# Mutating a nanobody against dynein light chain 1

The target was cytoplasmic dynein light chain 1 from Neoptera.

Target sequence: MSDRKAVIKNADMSEEMQQDAVDCATQALEKYNIEKDIAAYIKKEFDKKYNPTWHCIVGRNFGSYVTHETRHFIYFYLGQVAILLFKSG

Starting nanobody, numbered sequentially along the chain: QLQLVESGGGLVQAGGSMRLSCAASGSVSGYLMGWHRQAPGKQRELVAAIIGSVKIYDDSVKGRFTISRDNTKNTVYLQMNSLKVEDTAVYYCARSDSLSFEDGYWGQGTQVTVSS

This is the structural model for those sequences.
């Protein structure tokens, strides 16, 4: 188990998808250090499992209030890394 | 190379409103665009960001500021309502691949001064 704490700030997706997002981000952080590469990994995995088209943005030290108008959305922290993952058309 | 030019800043009384514009020399559609601000002696901080239909705000501006964009004009806006003296800062527009914005394209900034 990673020592990074998962904190979900906002989500509009099934509990199973939320867990998959956290697990996928955990794997990405084990493989990559660059935010763009972490985001690309997560997007590719979600496109495979849940069909295109997913968007993922990763960063450190950004806002905690998020609004959206799409279904299949999650914004969470894994340690100090913030992850925004959403499906759009 | 991408150019970002902010405009619309100035002096405004507390409680007032102001709209900032960021004109881009290239497309803003599909990119992470954001507004940051920096008060004298303080670190630059994220105010708001937009990508697709997702908008992100700092807690200090929640409910008062709205980020938007016009893809046909390659322009991003920040509507600022119920302004407070503590909103006084230079406001910067940015485009980035990351929510940290440290590797992004930045404008030169526009001054916003809120008087009591």

All structures and binding outcomes here were predicted by a computer model, and none was measured.

## The CDR2 strand and CDR3 position 99

The first mutant put histidine in place of the binder's Ser53 and glutamine in place of Ile56. The predicted loss was large. Ser53 had only grazed the target, whereas Ile56 had rested against target Phe62, Gly63 and Val66. The mutant could not be placed reliably, but a polar amide plausibly suited that hydrophobic patch poorly.

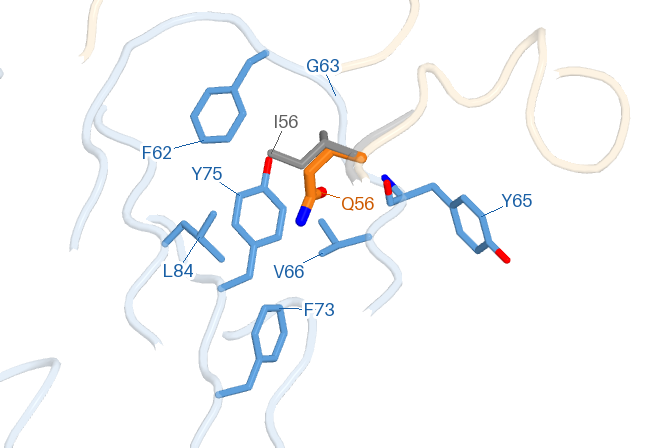
Glutamine (new, orange) in place of Ile56 (old, gray), overlaid on the earlier pose near target Phe62, Gly63 and Val66 (blue). Each close-up shows one of several predicted models, with close polar atoms joined by dashes; the text follows the consensus of the predictions, so the two can differ.

Leucine in place of Val54, with tyrosine in place of Ile56, was inferior to the starting design by the score. Val54 had nestled against target Phe73, Leu84 and Phe86. No dependable binding geometry emerged, so crowding by either larger side chain remained only a possible cause.

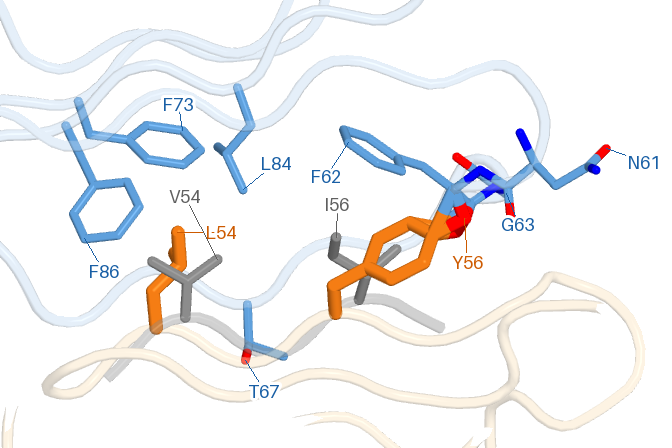
Leucine in place of Val54 and tyrosine in place of Ile56, with target Phe62, Phe73, Leu84 and Phe86.

With threonine in place of Lys55 and arginine in place of Leu99, the modelled interaction got weaker, leaving the starting design as the current lead. Lys55 had formed a backbone hydrogen bond with target Thr67. Leu99 had formed one with target Val58 while touching target Ile57 and Phe62. The mutant's placement was uncertain, though a charge beside those nonpolar residues may have been costly.

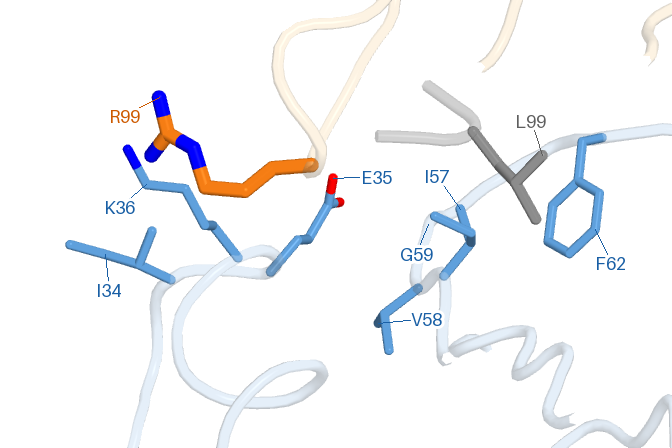
Arginine in place of Leu99, overlaid on the earlier pose near target Ile57, Val58 and Phe62.

Arginine in place of Ser53, leucine in place of Ile56 and glycine in place of Leu99 together gave a predicted gain, and this mutant became the current lead. Arg53 lay against target Glu69, and Leu56 kept target Phe62 and Val66 while exchanging Gly63 for Tyr75. Gly99 preserved the backbone bond to target Val58 without a side chain. Nearby, target Glu35 lost its contacts with binder Ser98 and sat against binder Ser100 and Glu102. No single mutation could be credited.

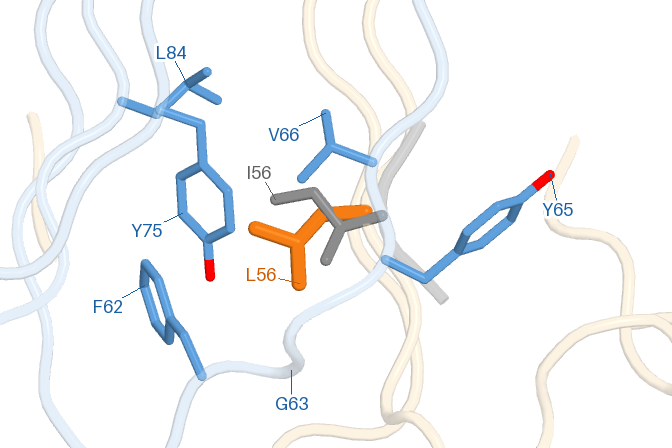
Leucine in place of Ile56, with target Phe62, Val66 and Tyr75.

The next mutant carried threonine in place of Lys55 and phenylalanine in place of Gly99. Its predicted effect was negative. The ring reached target Ala40, Lys43 and Lys44, but the backbone bonds to target Val58 and Thr67 disappeared, and binder Ile51 and Val54 lost some hydrophobic contact. Touching the helix apparently did not repay these losses.

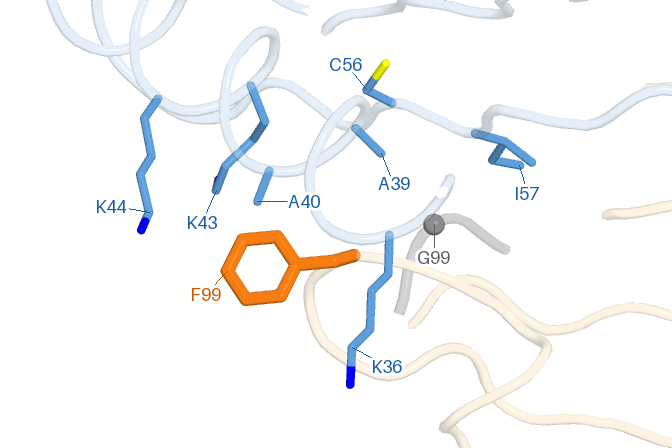
Phenylalanine in place of Gly99, with target Ala40, Lys43 and Lys44.

## The target helix and the patch around Phe86

Leucine in place of Lys55, with serine in place of Glu102, left predicted binding about the same, and neither was kept. Leu55 retained the backbone bond to target Thr67, which evidently did not require lysine. Glu102 had hydrogen-bonded to the backbone of target Glu35 while bringing like charges together. Serine gave up both the bond and the repulsion, which may have cancelled out.

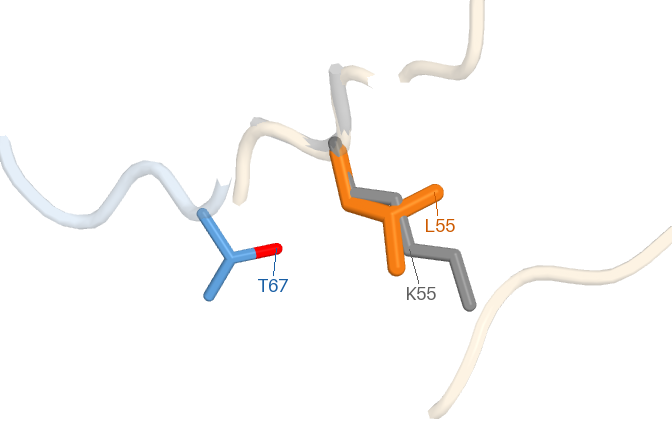
Leucine in place of Lys55, beside target Thr67.

Isoleucine in place of Val54, methionine in place of Ser100 and lysine in place of Asp103 made the modelled interaction much weaker. In the current lead, Ser100 hydrogen-bonded to target Glu35, and Asp103 formed a salt bridge with target Lys36. The mutant had no trustworthy pose. Losing the hydroxyl, reversing the charge or enlarging Val54 could each have contributed.

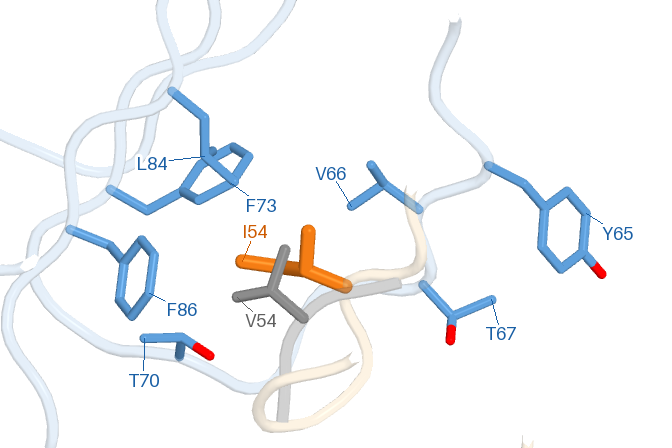
Isoleucine in place of Val54, with target Phe73, Leu84 and Phe86.

A mutant with aspartate in place of Ser98 and tyrosine in place of Gly99 was inferior by the score. Asp98 made a salt bridge with target Lys36, which serine had hardly reached. Tyr99 met target Lys43, His55 and Cys56 and hydrogen-bonded to that histidine, but lost the backbone bond to target Val58. That loss may have outweighed the added contacts.

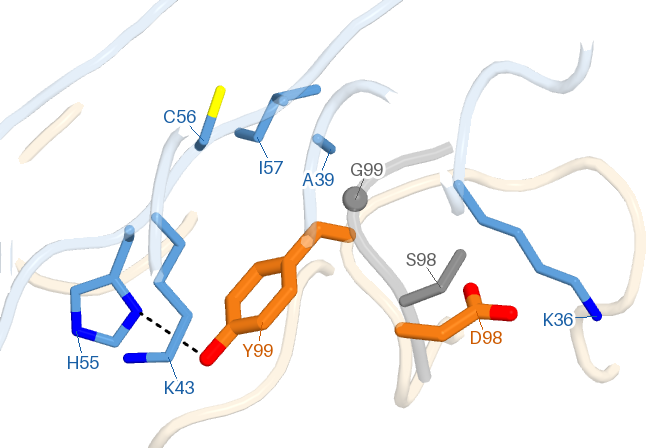
Tyrosine in place of Gly99 and aspartate in place of Ser98, with target Lys36, Lys43, His55 and Cys56.

Pairing leucine in place of Val54 with tryptophan in place of Ser100 brought a large predicted loss. The model could not settle on a complex. Leucine may have fitted poorly against target Phe73, Leu84 and Phe86, and a bulky indole was unlikely to reproduce serine's hydrogen bond to target Glu35.

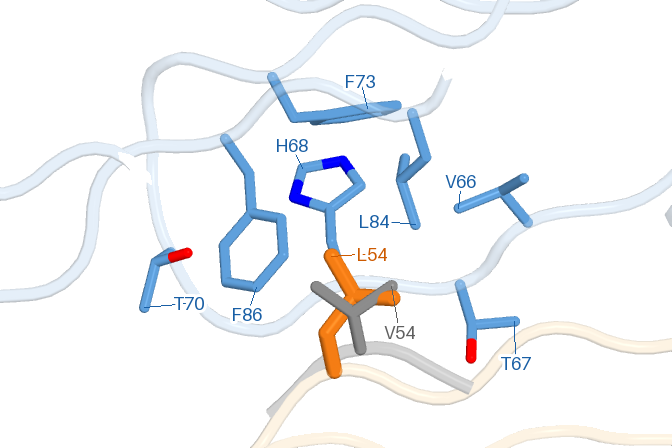
Leucine in place of Val54, with target Phe73, Leu84 and Phe86.

For leucine in place of Gly99 and glycine in place of Ser100, the predicted effect was negative. The binder shifted, and the restored leucine only brushed target Lys44. The hydrogen bonds from these positions to target Val58 and Glu35 were gone, as was some packing by binder Ile51 and Val54. A new backbone bond between binder Tyr57 and target Gly63 apparently did not compensate.

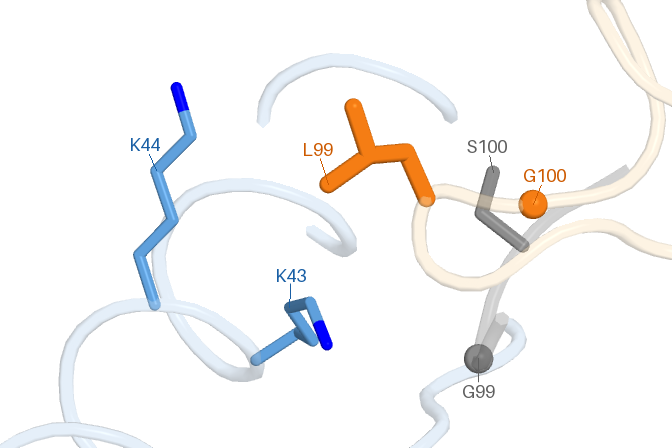
Leucine in place of Gly99 and glycine in place of Ser100, with the old binder overlaid on the new pose near target Lys43 and Lys44.

## CDR2 positions 52 to 56 and the far end of CDR3

Glycine in place of Arg53, with arginine in place of Glu102, weakened the modelled interaction. Gly53 made a backbone bond with target Glu69 but lacked the side chain that had lain against it. Arg102 found no lasting partner, although its charge complemented target Glu35. An opposite charge nearby was therefore not enough to produce a salt bridge.

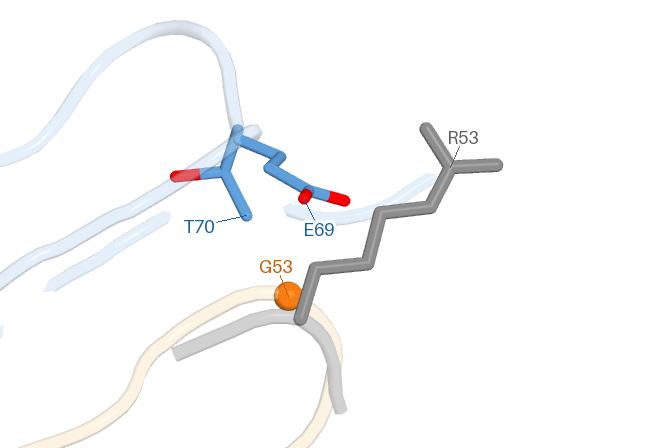
Glycine in place of Arg53, with target Glu69 and Thr70.

Tyrosine in place of Val54, valine in place of Leu56 and tyrosine in place of Ser98 came next. This mutant was far inferior by the score. Its contacts could not be assigned with confidence. Tyr54 may have been too large for the patch around target Phe86, and Val56 too short to reach target Tyr75 as leucine had.

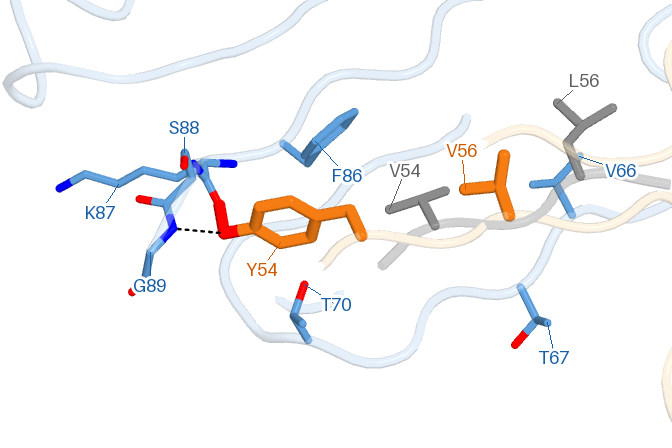
Tyrosine in place of Val54 and valine in place of Leu56, with target Val66, Thr67 and Phe86.

Threonine in place of Lys55 and phenylalanine in place of Gly99 returned, now with alanine in place of Gly104, and gave a predicted loss. This time the backbone bonds to target Thr67 and Val58 survived. Thr55 added a hydrogen bond to target Thr67, and Phe99 lay against target Ala39, Ala40 and Ile57. Position 104 had no stable contact before or after. These contacts did not explain the result.

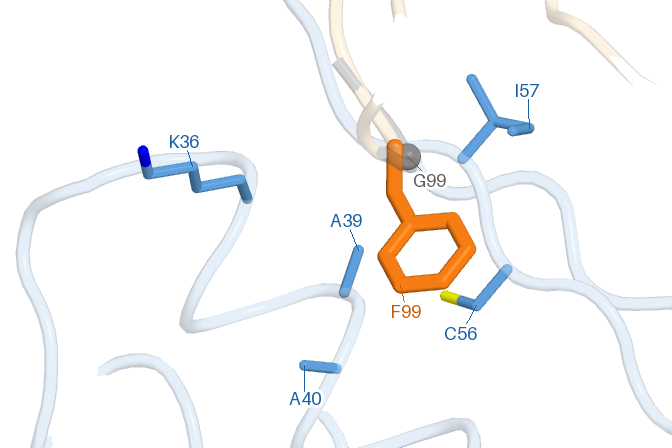
Phenylalanine in place of Gly99, with target Ala39, Ala40 and Ile57.

With isoleucine in place of Gly52 and aspartate in place of Glu102, the modelled interaction got stronger, and both mutations entered the current lead. Where glycine had made no lasting contact, Ile52 leaned on target His55 and Phe86. Asp102 stayed near the like charge of target Glu35 but lost glutamate's packing and hydrogen bond. The added nonpolar contact seemed the likelier cause, although neither mutation was tested alone.

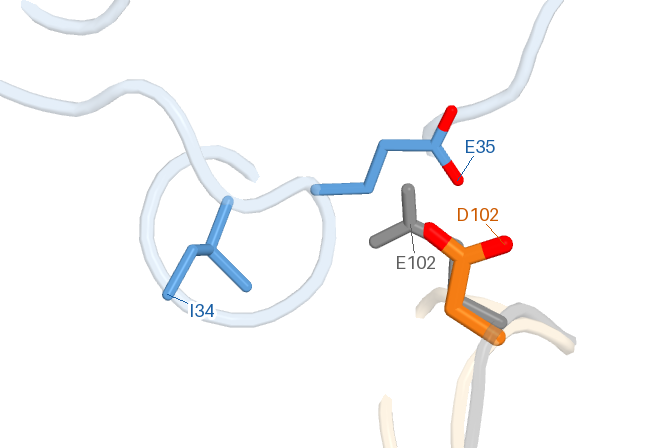
Aspartate in place of Glu102, with target Ile34 and Glu35.

## The paired strands and target Lys36

Arginine in place of Ile51, with tryptophan in place of Tyr57, had a strongly negative predicted effect. Ile51 had covered target Ile57 and Phe86, while binder Tyr57 had both packed against target Tyr65 and paired with its backbone. No reliable arrangement was found for the mutant. A charge on the hydrophobic surface or a larger ring on the strand could have been responsible.

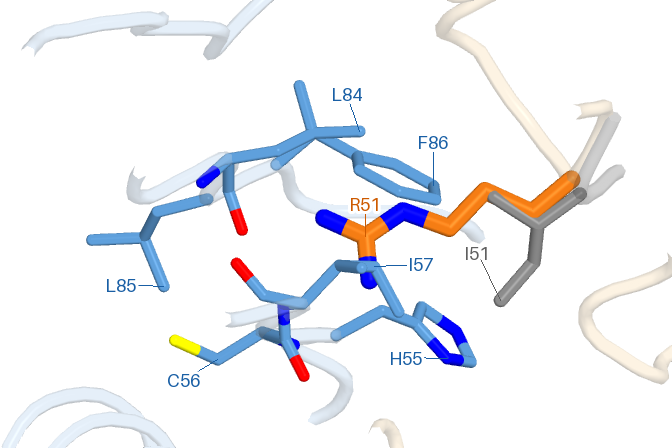
Arginine in place of Ile51, overlaid on the earlier pose near target His55, Ile57 and Phe86.

Isoleucine in place of Lys55, with glutamate in place of Asp103, was superior by the score and became the current lead. The backbone bond to target Thr67 and the salt bridge to target Lys36 both persisted, so the contacts offered no clear explanation. Isoleucine's preference for strands might have helped, though threonine shares it and had appeared only in inferior mutants. Alternatively, the longer glutamate may have reached the lysine more easily.

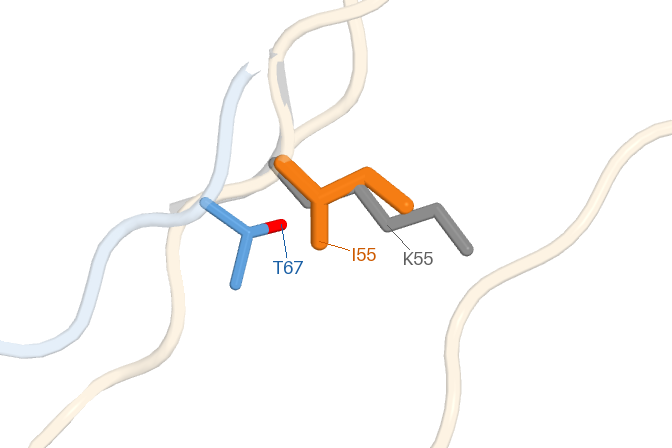
Isoleucine in place of Lys55, beside target Thr67.

Isoleucine in place of Val54, threonine in place of Ile55 and aspartate in place of Glu103 produced a large predicted loss. Ile54 kept valine's partners and added target His68, Thr55 added a hydrogen bond to target Thr67, and Asp103 still paired with target Lys36. However, binder Arg53 lost a backbone bond to target Glu69. Extra bulk at position 54 may have displaced its neighbour, but the contacts hardly accounted for so large a drop.

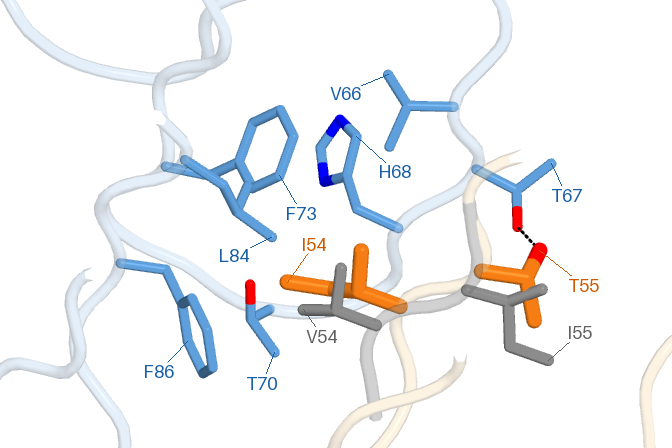
Isoleucine in place of Val54 and threonine in place of Ile55, with target Thr67, His68, Phe73 and Phe86.

## The whole interface

The best design differed from the start by Ile52, Arg53, Ile55, Leu56, Gly99, Asp102 and Glu103. Its predicted binding was far stronger than the starting design's, and its interface was modelled with moderate confidence.

Final sequence: QLQLVESGGGLVQAGGSMRLSCAASGSVSGYLMGWHRQAPGKQRELVAAIIIRVILYDDSVKGRFTISRDNTKNTVYLQMNSLKVEDTAVYYCARSDSGSFDEGYWGQGTQVTVSS

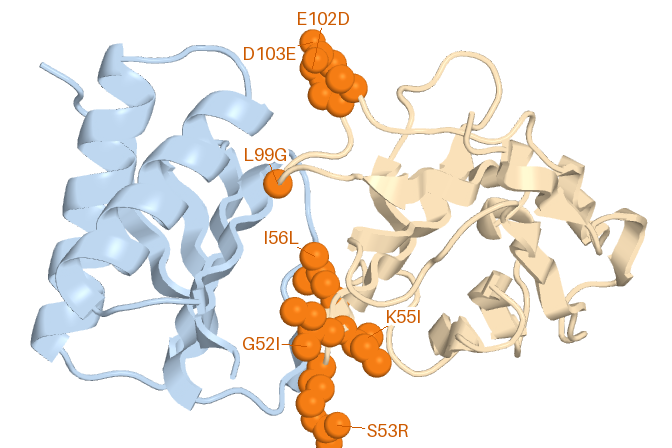
The final complex, with the target pale blue, the binder pale orange and side chains that differ from the start as orange spheres.

The predictions favored a CDR2 strand whose backbone paired with target Glu69, Thr67 and Tyr65 through binder positions 53, 55 and 57. Arginine at 53 added a salt bridge to that glutamate, isoleucine suited 55, and tyrosine at 57 lay against the target's tyrosine. Aliphatic side chains covered the adjoining surface: Ile51 and Ile52 around target Phe86, Val54 against target Phe73, Leu84 and Phe86, and Leu56 against target Phe62 and Tyr75.

In CDR3, they favored glycine at 99 with its backbone bonded to target Val58, a small hydrogen-bond donor at 100 for target Glu35, and an acid at 103 for target Lys36.

They disfavored mutants that enlarged Val54, replaced Gly99 or Ser100, put threonine at 55, or brought polar or charged groups to 51 or 56. Because mutations always came in combination, these preferences remained inferences. Added side-chain contacts often accompanied weaker predicted binding, particularly when a backbone hydrogen bond was lost.